# Nanobody mutants against a bacterial DNA polymerase beta domain protein region

Target sequence: MNGALGHRISAAVERCFAEDDRLLAVYLLGSAVRDELRRESDIDLALMPKPGTSIPAIERFNVAGCLSAQLGRQVDLGELGSHNLVYAREAILTGERIYLRDAFAADLRAATLLGMYFRFNEEREEVLDAYRAG

Starting nanobody, numbered sequentially rather than by an antibody scheme: EVKLVESGGGLVQPGGSLRLSCAASGFTFSRARMAWYRQTPGKQRDLVADIFANIPINYGDSVKGRFTISRDNTKNTVYLQMNSLKPEDTAVYYCTAMFFDRGWGPKIKASWGQGTQVTVSS

A model of the two together, with the target as the first chain:
């Protein structure tokens, strides 16, 4: 990731989440991670909240607007959790963690979500294999 | 494709009024949080007002009591009524839409119009 863009995004997250202690980390995804910079490229961000918490939709709307205003670009804002394991895997394995509040908690959460993903994917493969064998 | 087109800007004397409109398409308008932001040269874009489910949620401190946001879901249009305008209100005003991708998908998208200039001067 480009250092200047990463610093701008991290600073924007800090301003937009200043008093919210539910946030552990934020991941950057997509073309910006691969350093494919375009003037009008969307900035694709994934929020990692603490386990067992979720940022309510109204507050996520506020944050999306805040981030977009700070960065002067269109922002896509997702949230990681056990409800979207495929998305979580993509963010954690292929994205870049551009904002961090608690390294241990964030690492543990990432490992937990990946573990859930691999169990989910393993179970899906067993069902598919049984279907094909049938 | 998301499209947001602002109109209604212009030159107005201090104390005057303007009504901005933003025509929207490319998403489910009634489920979107719509907002107006403004920007002066060299500064960040500031929230002026936002609205969700026909309920105004926030107004910027400097515009509270003077500006009113509203929306018409049958016309896919959001409005900003600006009264008692001051030179400090001079800015480019942007319409924004924040909505869940594919209805209630996992991501919120924040999209912007091209802006309309409002100039308040004697």
């Amino acid at each position: 990731m480009n250092g200047a863009l990463g610093h701008r995004i991290s600073a924007a997250v800090e301003r937009c989440f200043a008093e919210d202690d539910r946030l552990l980390a934020v991941y950057l995804l997509g073309s910006a991670v691969r350093d494919e910079l375009r003037r009008e490229s969307d900035i694709d961000l994934a929020l990692m909240p603490k386990p067992g918490t979720s940022i309510p939709a109204i507050e996520r709307f506020n944050v999306a607007g805040c981030l977009s205003a700070q960065l002067g670009r269109q922002v896509d804002l997702g949230e990681l959790g056990s409800h979207n394991l495929v998305y979580a895997r993509e963010a954690i394995l292929t994205g870049e963690r551009i904002y961090l509040r608690d390294a241990f908690a964030a690492d543990l959460r990432a490992a937990t979500l990946l573990g859930m993903y691999f169990r989910f994917n393993e179970e899906r493969e067993e069902v598919l294999d049984a279907y094909r064998a049938g | 494709e998301v499209k947001l087109v602002e109109s209604g800007g212009g030159l107005v004397q201090p104390g005057g009024s303007l009504r901005l409109s933003c025509a929207a398409s490319g998403f489910t308008f009634s489920r979107a949080r719509m907002a107006w932001y403004r920007q002066t040269p060299g500064k960040q874009r500031d929230l002026v007002a936002d609205i969700f489910a026909n309920i105004p949620i926030n107004y910027g401190d400097s515009v509270k009591g003077r500006f009113t946001i509203s929306r018409d879901n049958t016309k896919n249009t959001v409005y900003l009524q600006m009264n008692s305008l001051k030179p400090e209100d001079t800015a480019v005003y942007y319409c924004t839409a924040m909505f869940f991708d594919r209805g209630w998908g996992p991501k919120i998208k924040a999209s912007w119009g091209q802006g309309t200039q409002v100039t308040v001067s004697s």

All structures and binding outcomes here are computed predictions, not measurements.

## Mutant 1

Problem: Are F100E and A110N, both in the binder's CDR3 loop, harmful or helpful to the complex?

Solution: Very harmful, by prediction, so the starting design stays. Binder Phe100 originally rests against Phe61 on a target helix. Binder Ala110 sits against target Ala64 and shares a backbone hydrogen bond with Val75 on a target strand. The mutant cannot be placed reliably on the target. A charge beside an aromatic ring or a larger polar group near the strand could be responsible.

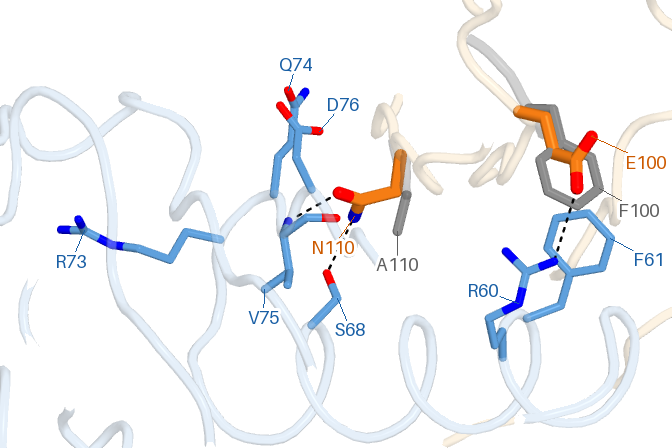
A110N and F100E, with old side chains in gray, new ones in orange and target residues, including Phe61, Ser68 and Val75, in blue. The close-ups each come from a single predicted structure, whose polar contacts are dashed; a bond that most other predictions lack is treated as absent in the text.

## Mutant 2

Problem: Does the CDR3 mutant F100A/S111T represent an improvement in binding?

Solution: No; predicted binding is about the same, and neither mutation is kept. Binder Ala100 only grazes target Phe61, while binder Thr111 packs against and hydrogen-bonds to target Gln74, which serine hardly reached. Either the gain offsets the loss or neither matters much.

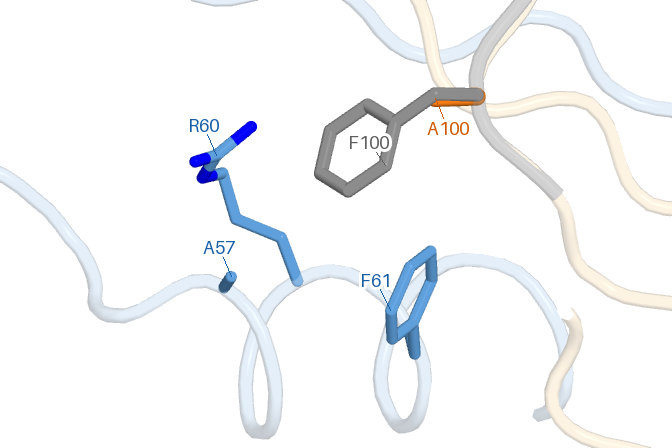
F100A beside target Ala57, Arg60 and Phe61.

## Mutant 3

Problem: How do M98I and K107L in CDR3 alter the interaction with the target?

Solution: The predicted interaction is greatly diminished, and both are dropped. In the starting design, binder Met98 lies against target Phe61, while binder Lys107 forms a salt bridge with target Asp44 and contacts target Leu77 and Tyr87. No dependable complex emerges for the mutant. Leucine cannot form that salt bridge, although the branched isoleucine may also fit poorly.

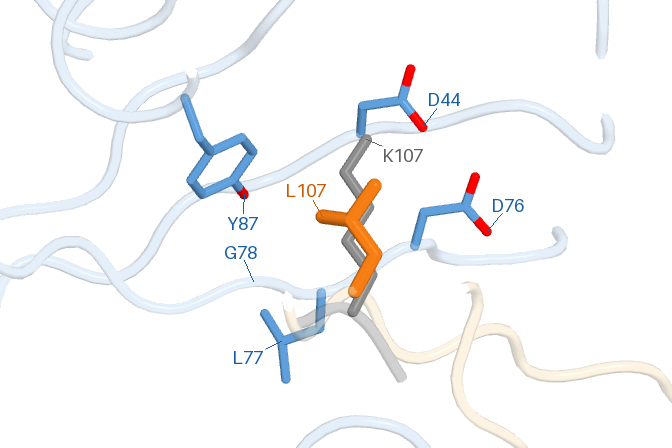
K107L near target Asp44, Leu77 and Tyr87.

## Mutant 4

Problem: Is P106D in CDR3 harmful or helpful to the complex?

Solution: Helpful, by prediction, making this the best design so far. Both proline and aspartate only brush the target around Arg60 and Leu77, so direct contacts do not explain the gain. Nearby, binder Trp104 now packs against target Tyr87, which suggests that the loop settles differently.

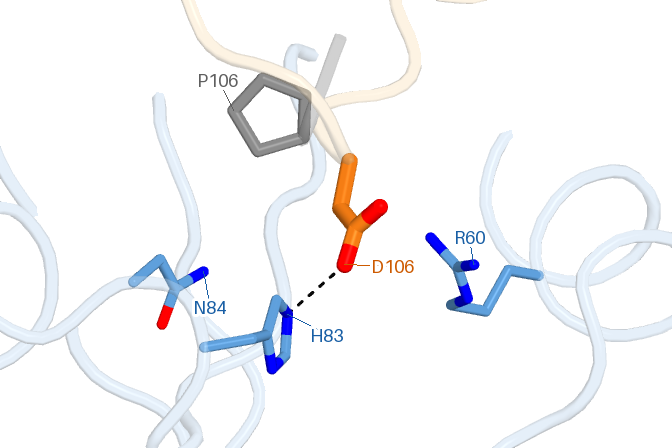
P106D with target Arg60, His83 and Asn84.

## Mutant 5

Problem: Does combining R33V in CDR1 with W104I in CDR3 improve binding?

Solution: No, a large regression is predicted, and the P106D design stays. There, binder Arg33 hydrogen-bonds to target Asn62, and binder Trp104 covers target Val86 and Tyr87. The mutant's placement is uncertain. Valine's side chain cannot hydrogen-bond and isoleucine offers less surface than tryptophan, so either loss may contribute.

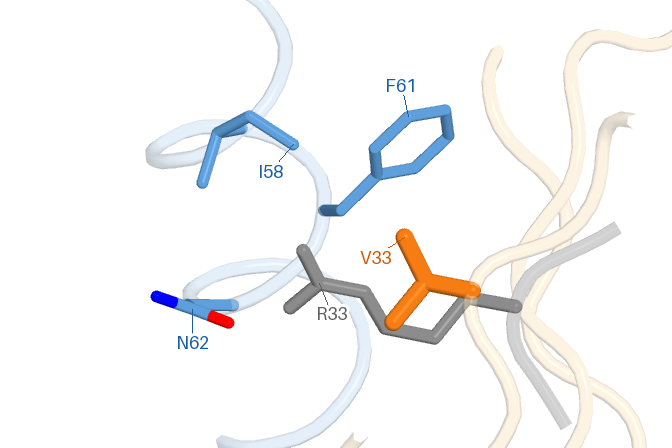
R33V beside target Ile58, Phe61 and Asn62.

## Mutant 6

Problem: How do the CDR3 mutations F100D, D106K and K109L alter the interaction?

Solution: The modelled interaction is sharply diminished, and none is kept. Beforehand, binder Phe100 contacts target Ala57 and Phe61, binder Asp106 lies near target Arg60, and binder Lys109 pairs with target Asp42. The mutant finds no convincing position. It brings an acid to a nonpolar patch, puts like charges near each other and removes a salt bridge, all plausible costs.

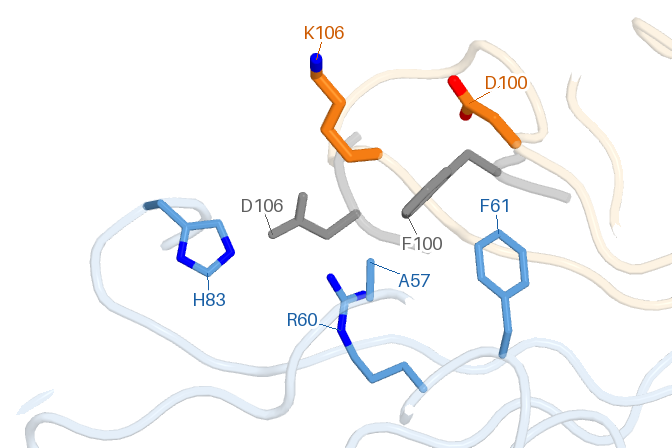
F100D and D106K overlaid on the earlier design's pose, with target Ala57, Arg60, Phe61 and His83.

## Mutant 7

Problem: Are F99M, D106N and S111N in CDR3 harmful or helpful to the complex?

Solution: They are predicted to be very harmful and are discarded. Before mutation, these residues only skim the target: binder Phe99 at target Phe61, binder Asp106 at target Arg60 and Leu77, and binder Ser111 at target Gln74. The mutant yields no trustworthy complex, which such light contacts do not explain.

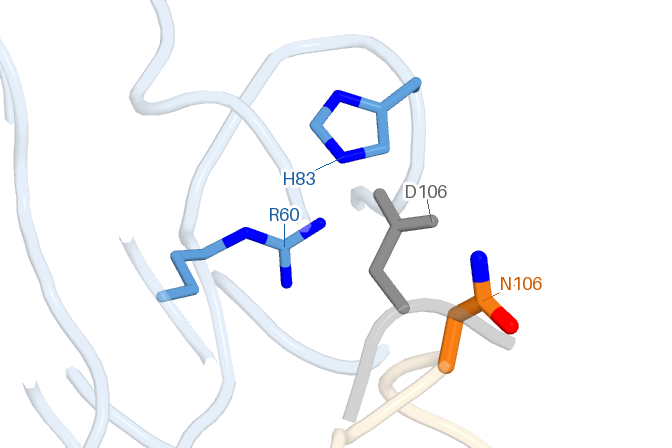
D106N near target Arg60 and His83.

## Mutant 8

Problem: Does the CDR3 mutant D106E/I108L represent an improvement in binding?

Solution: No, the prediction is a severe regression, and both are dropped. Binder Ile108 lies against target Arg60 and Phe61 while its backbone bonds to that of target Leu77, linking helix and strand. Binder Asp106 makes only glancing contact. Both mutations preserve chemical character, yet the mutant has no reliable placement, so side-chain shape or length may matter.

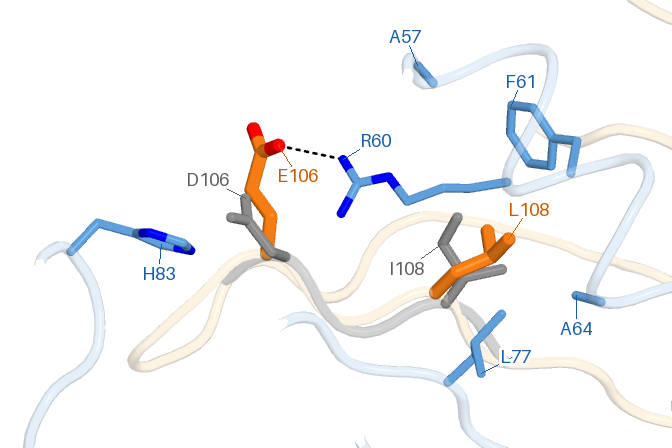
I108L and D106E among target Arg60, Phe61, Leu77 and His83.

## Mutant 9

Problem: How do I108Y and K109F in CDR3 alter the interaction?

Solution: The computed interaction is much diminished, so the P106D design stays. Tyrosine puts a bulky ring where binder Ile108 fits against target Arg60 and Phe61, and phenylalanine cannot keep binder Lys109's salt bridge to target Asp42. Crowding and lost charge pairing are possible causes, but the mutant's structure is too uncertain to tell.

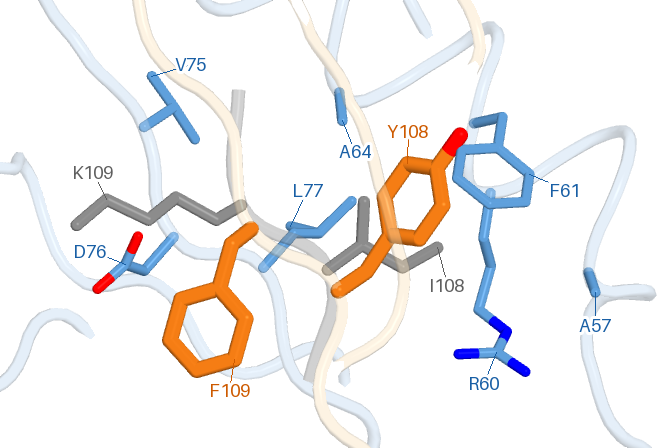
I108Y and K109F superimposed on the earlier design's pose, with target Arg60, Phe61, Asp76 and Leu77.

## Mutant 10

Problem: Are D106A and A110T in CDR3 harmful or helpful to the complex?

Solution: Helpful in the prediction, and both enter the best design so far. Binder Thr110 keeps alanine's contacts, adds packing against target Ser68 and Val75, and makes a further hydrogen bond to the Val75 backbone. Binder Ala106 scarcely meets target Arg60. Threonine's methyl and hydroxyl seem suited to the space between helix and strand, though neither mutation is tested alone.

Elsewhere, binder Met98 gains contact with target Ala64 and Gly65, and binder Gln44 trades its hydrogen bond to target Gln70 for packing. Binder Trp104 and Lys109 lose their contacts with target Tyr87 and Asp42, respectively.

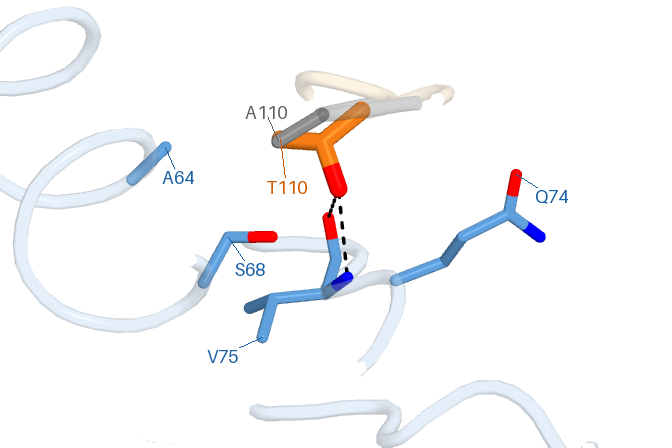
A110T among target Ala64, Ser68, Gln74 and Val75.

## Mutant 11

Problem: Do F52W and P56V in CDR2, with T110A in CDR3, improve binding?

Solution: No, predicted binding regresses, and the mutant is set aside. Binder Trp52 reaches target Ile58 and Phe61, where phenylalanine had no lasting contact, while binder position 56 remains uninvolved. Binder Ala110 keeps the backbone pairing with target Val75 but loses threonine's packing and extra hydrogen bond, and binder Gln44 no longer packs against target Gln70. These losses may outweigh the new contact.

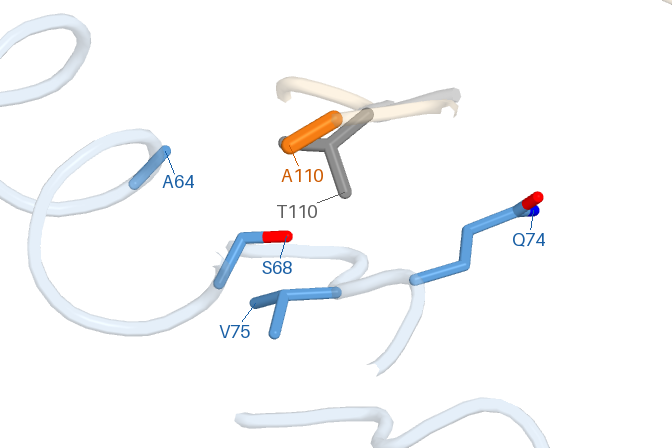
T110A beside target Ala64, Ser68, Gln74 and Val75.

## Mutant 12

Problem: How does F52W alone alter the interaction?

Solution: It leaves the predicted interaction essentially unaltered and is not adopted here. The larger CDR2 ring again reaches target Ile58 and Phe61, so added contact need not bring added benefit. This points to T110A or P56V as the likelier source of the previous setback.

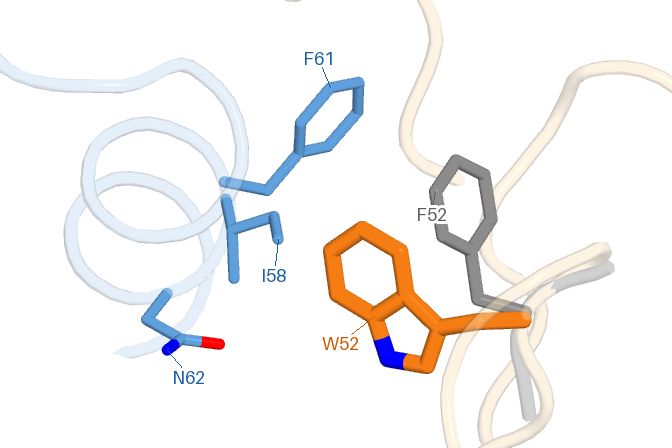
F52W near target Ile58, Phe61 and Asn62.

## Mutant 13

Problem: Are F52W and P56V in CDR2, with A106D in CDR3, harmful or helpful?

Solution: Helpful, as modelled, and all three join Thr110 in the best design so far. Binder Trp52 rests against target Ile58 and Phe61, while binder Val56, like proline, makes no persistent contact. Binder Asp106 brushes target Leu77 and His83 as well as Arg60. Its charge may complement that arginine, but the gain cannot be assigned to a single mutation.

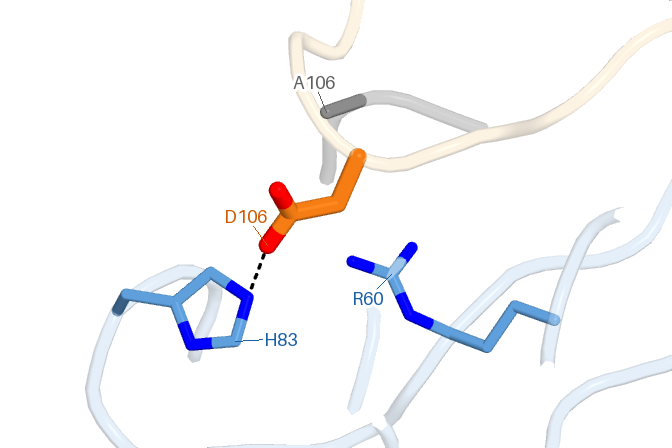
A106D with target Arg60 and His83.

## Mutant 14

Problem: Does the CDR3 mutant K107R/I108L represent an improvement in binding?

Solution: No, it is a predicted regression and is not kept. Binder Arg107 lies against target Tyr87, giving up lysine's salt bridge to target Asp44 and contact with target Asp76. Binder Leu108 retains isoleucine's contacts and adds packing against target Ala64 and Leu77, while binder Phe100 reaches target Arg60. The lost salt bridge is a plausible cause, but I108L also appears in mutant 8 and may share the blame.

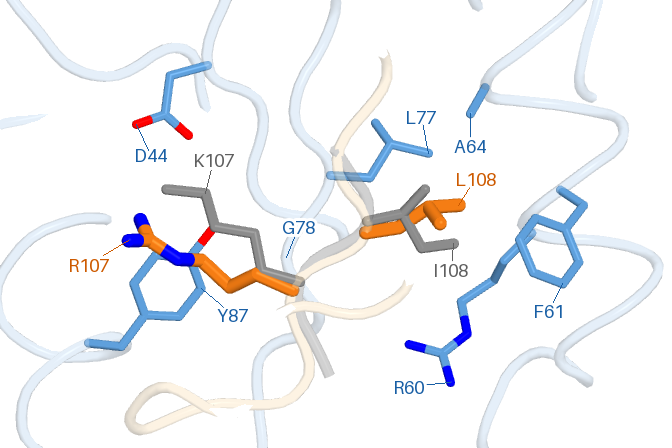
I108L and K107R among target Asp44, Arg60, Phe61, Leu77 and Tyr87.

## Mutant 15

Problem: How do F99K and F100Y in CDR3 alter the interaction?

Solution: They leave the predicted interaction about the same, and neither is kept. Binder position 99 still only grazes target Phe61. Binder Tyr100 stays against that ring but loses target Ala57, while binder Ile108 gains contact with target Ala64 and binder Thr110 hydrogen-bonds to target Ser68. Either aromatic side chain appears acceptable at binder position 100.

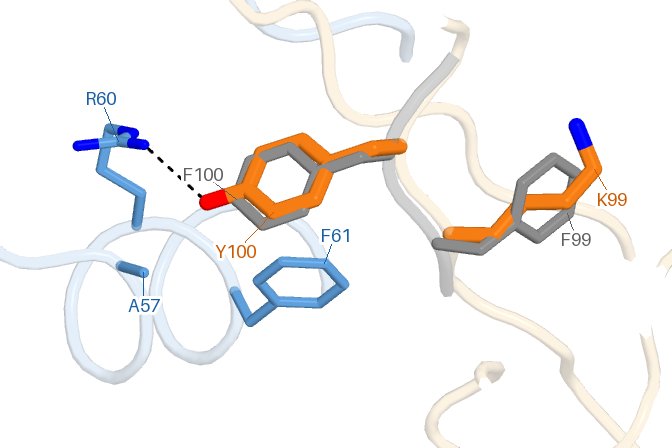
F100Y and F99K beside target Ala57, Arg60 and Phe61.

## Mutant 16

Problem: Are M98L and K107P in CDR3 harmful or helpful to the complex?

Solution: Very harmful, by prediction, so both are discarded. Beforehand, binder Met98 spans target Phe61, Ala64 and Gly65, and binder Lys107 engages target Asp44 and Asp76. No credible arrangement emerges for the mutant. Proline removes the charge and could distort the backbone beside the strand pairing, while leucine may lack methionine's reach.

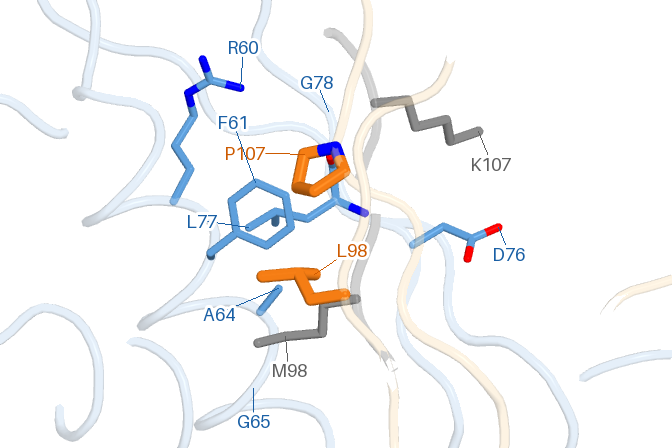
K107P and M98L placed on the earlier design's pose, with target Phe61, Ala64, Gly65 and Asp76.

## Mutant 17

Problem: Do R33L, W52L and T110S, one in each CDR, improve binding?

Solution: No, a regression is predicted, and none is kept. Binder Leu33 and Leu52 both still touch target Phe61, but the former loses the hydrogen bond to target Asn62 and the latter loses target Ile58. Binder Ser110 preserves threonine's hydrogen bonding to target Val75 without its packing. Threonine's methyl group may therefore matter, though the other mutations cloud the comparison.

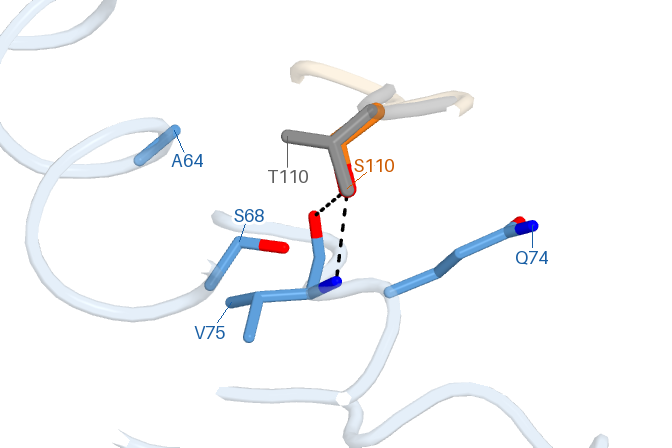
T110S among target Ala64, Ser68, Gln74 and Val75.

## Mutant 18

Problem: How do M98A and T110Q in CDR3 alter the interaction?

Solution: The predicted interaction is greatly diminished, and both are dropped. Binder Ala98 touches target Phe61 but no longer Ala64 or Gly65. Binder Gln110 contacts target Ser68 and hydrogen-bonds to the backbone of target Gly65, but abandons target Val75, perhaps because it is too long to preserve the strand pairing.

Binder Arg33 also loses its bond to target Asn62, and binder Lys107 its contact with target Asp76. New contacts from binder Tyr37, Gln44 and Phe100 apparently fail to compensate.

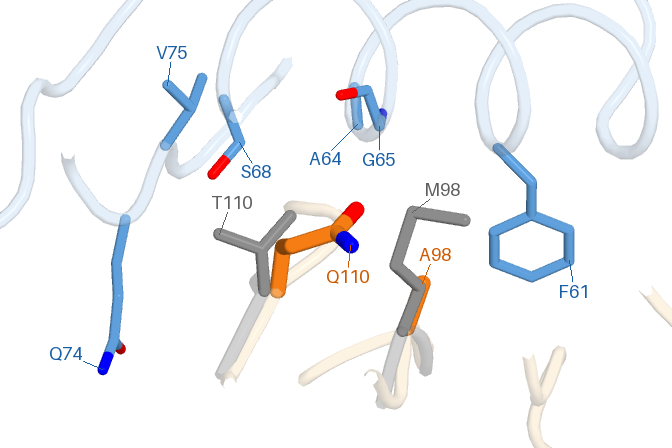
T110Q and M98A with target Phe61, Ala64, Gly65, Ser68 and Val75.

## What the predictions favor

Mutant 13 is the best overall, with far better predicted binding than the start and a confidently modelled interface. It carries F52W, P56V, P106D and A110T.

Final sequence: EVKLVESGGGLVQPGGSLRLSCAASGFTFSRARMAWYRQTPGKQRDLVADIWANIVINYGDSVKGRFTISRDNTKNTVYLQMNSLKPEDTAVYYCTAMFFDRGWGDKIKTSWGQGTQVTVSS

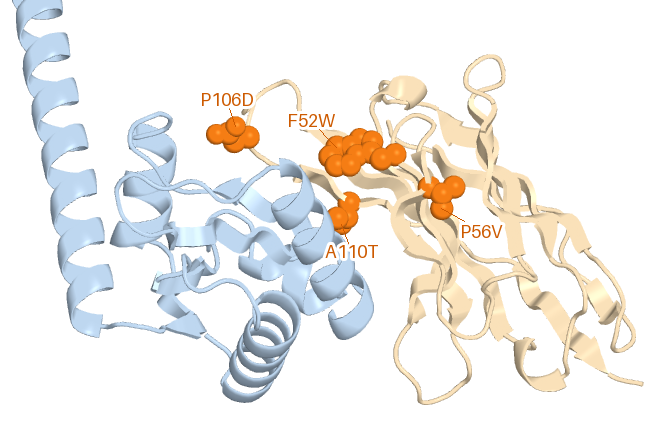
The whole final complex, with the target in pale blue, the binder in pale orange and side chains that differ from the start as orange spheres.

The predictions favor a CDR3 that pairs with the target's strand while packing against the neighboring helix. Binder positions 108 and 110 supply the backbone hydrogen bonds to target Leu77 and Val75. Isoleucine is favored at 108, and threonine, which combines compact packing with a hydroxyl, at 110. Binder lysines 107 and 109 complement target Asp44 and Asp76.

Around target Phe61, the favored binder offers a long, flexible Met98 and an Arg33 that hydrogen-bonds to target Asn62. Binder position 100 appears to accept phenylalanine, tyrosine or alanine, and Trp52 adds contact but is neutral alone. Binder Trp104 meets target Tyr87, while framework residues Tyr37, Gln44, Arg45 and Trp112 cover target Ser68 to Gln70. Aspartate is favored over proline at binder position 106 despite little direct contact.

The predictions disfavor binders with an acid at 100, an amide at 110, or replacements for Arg33, Met98, Trp104 or Lys107 through Lys109, even conservative ones. These cautions come from combined mutations, so each marks a likely risk rather than an isolated effect.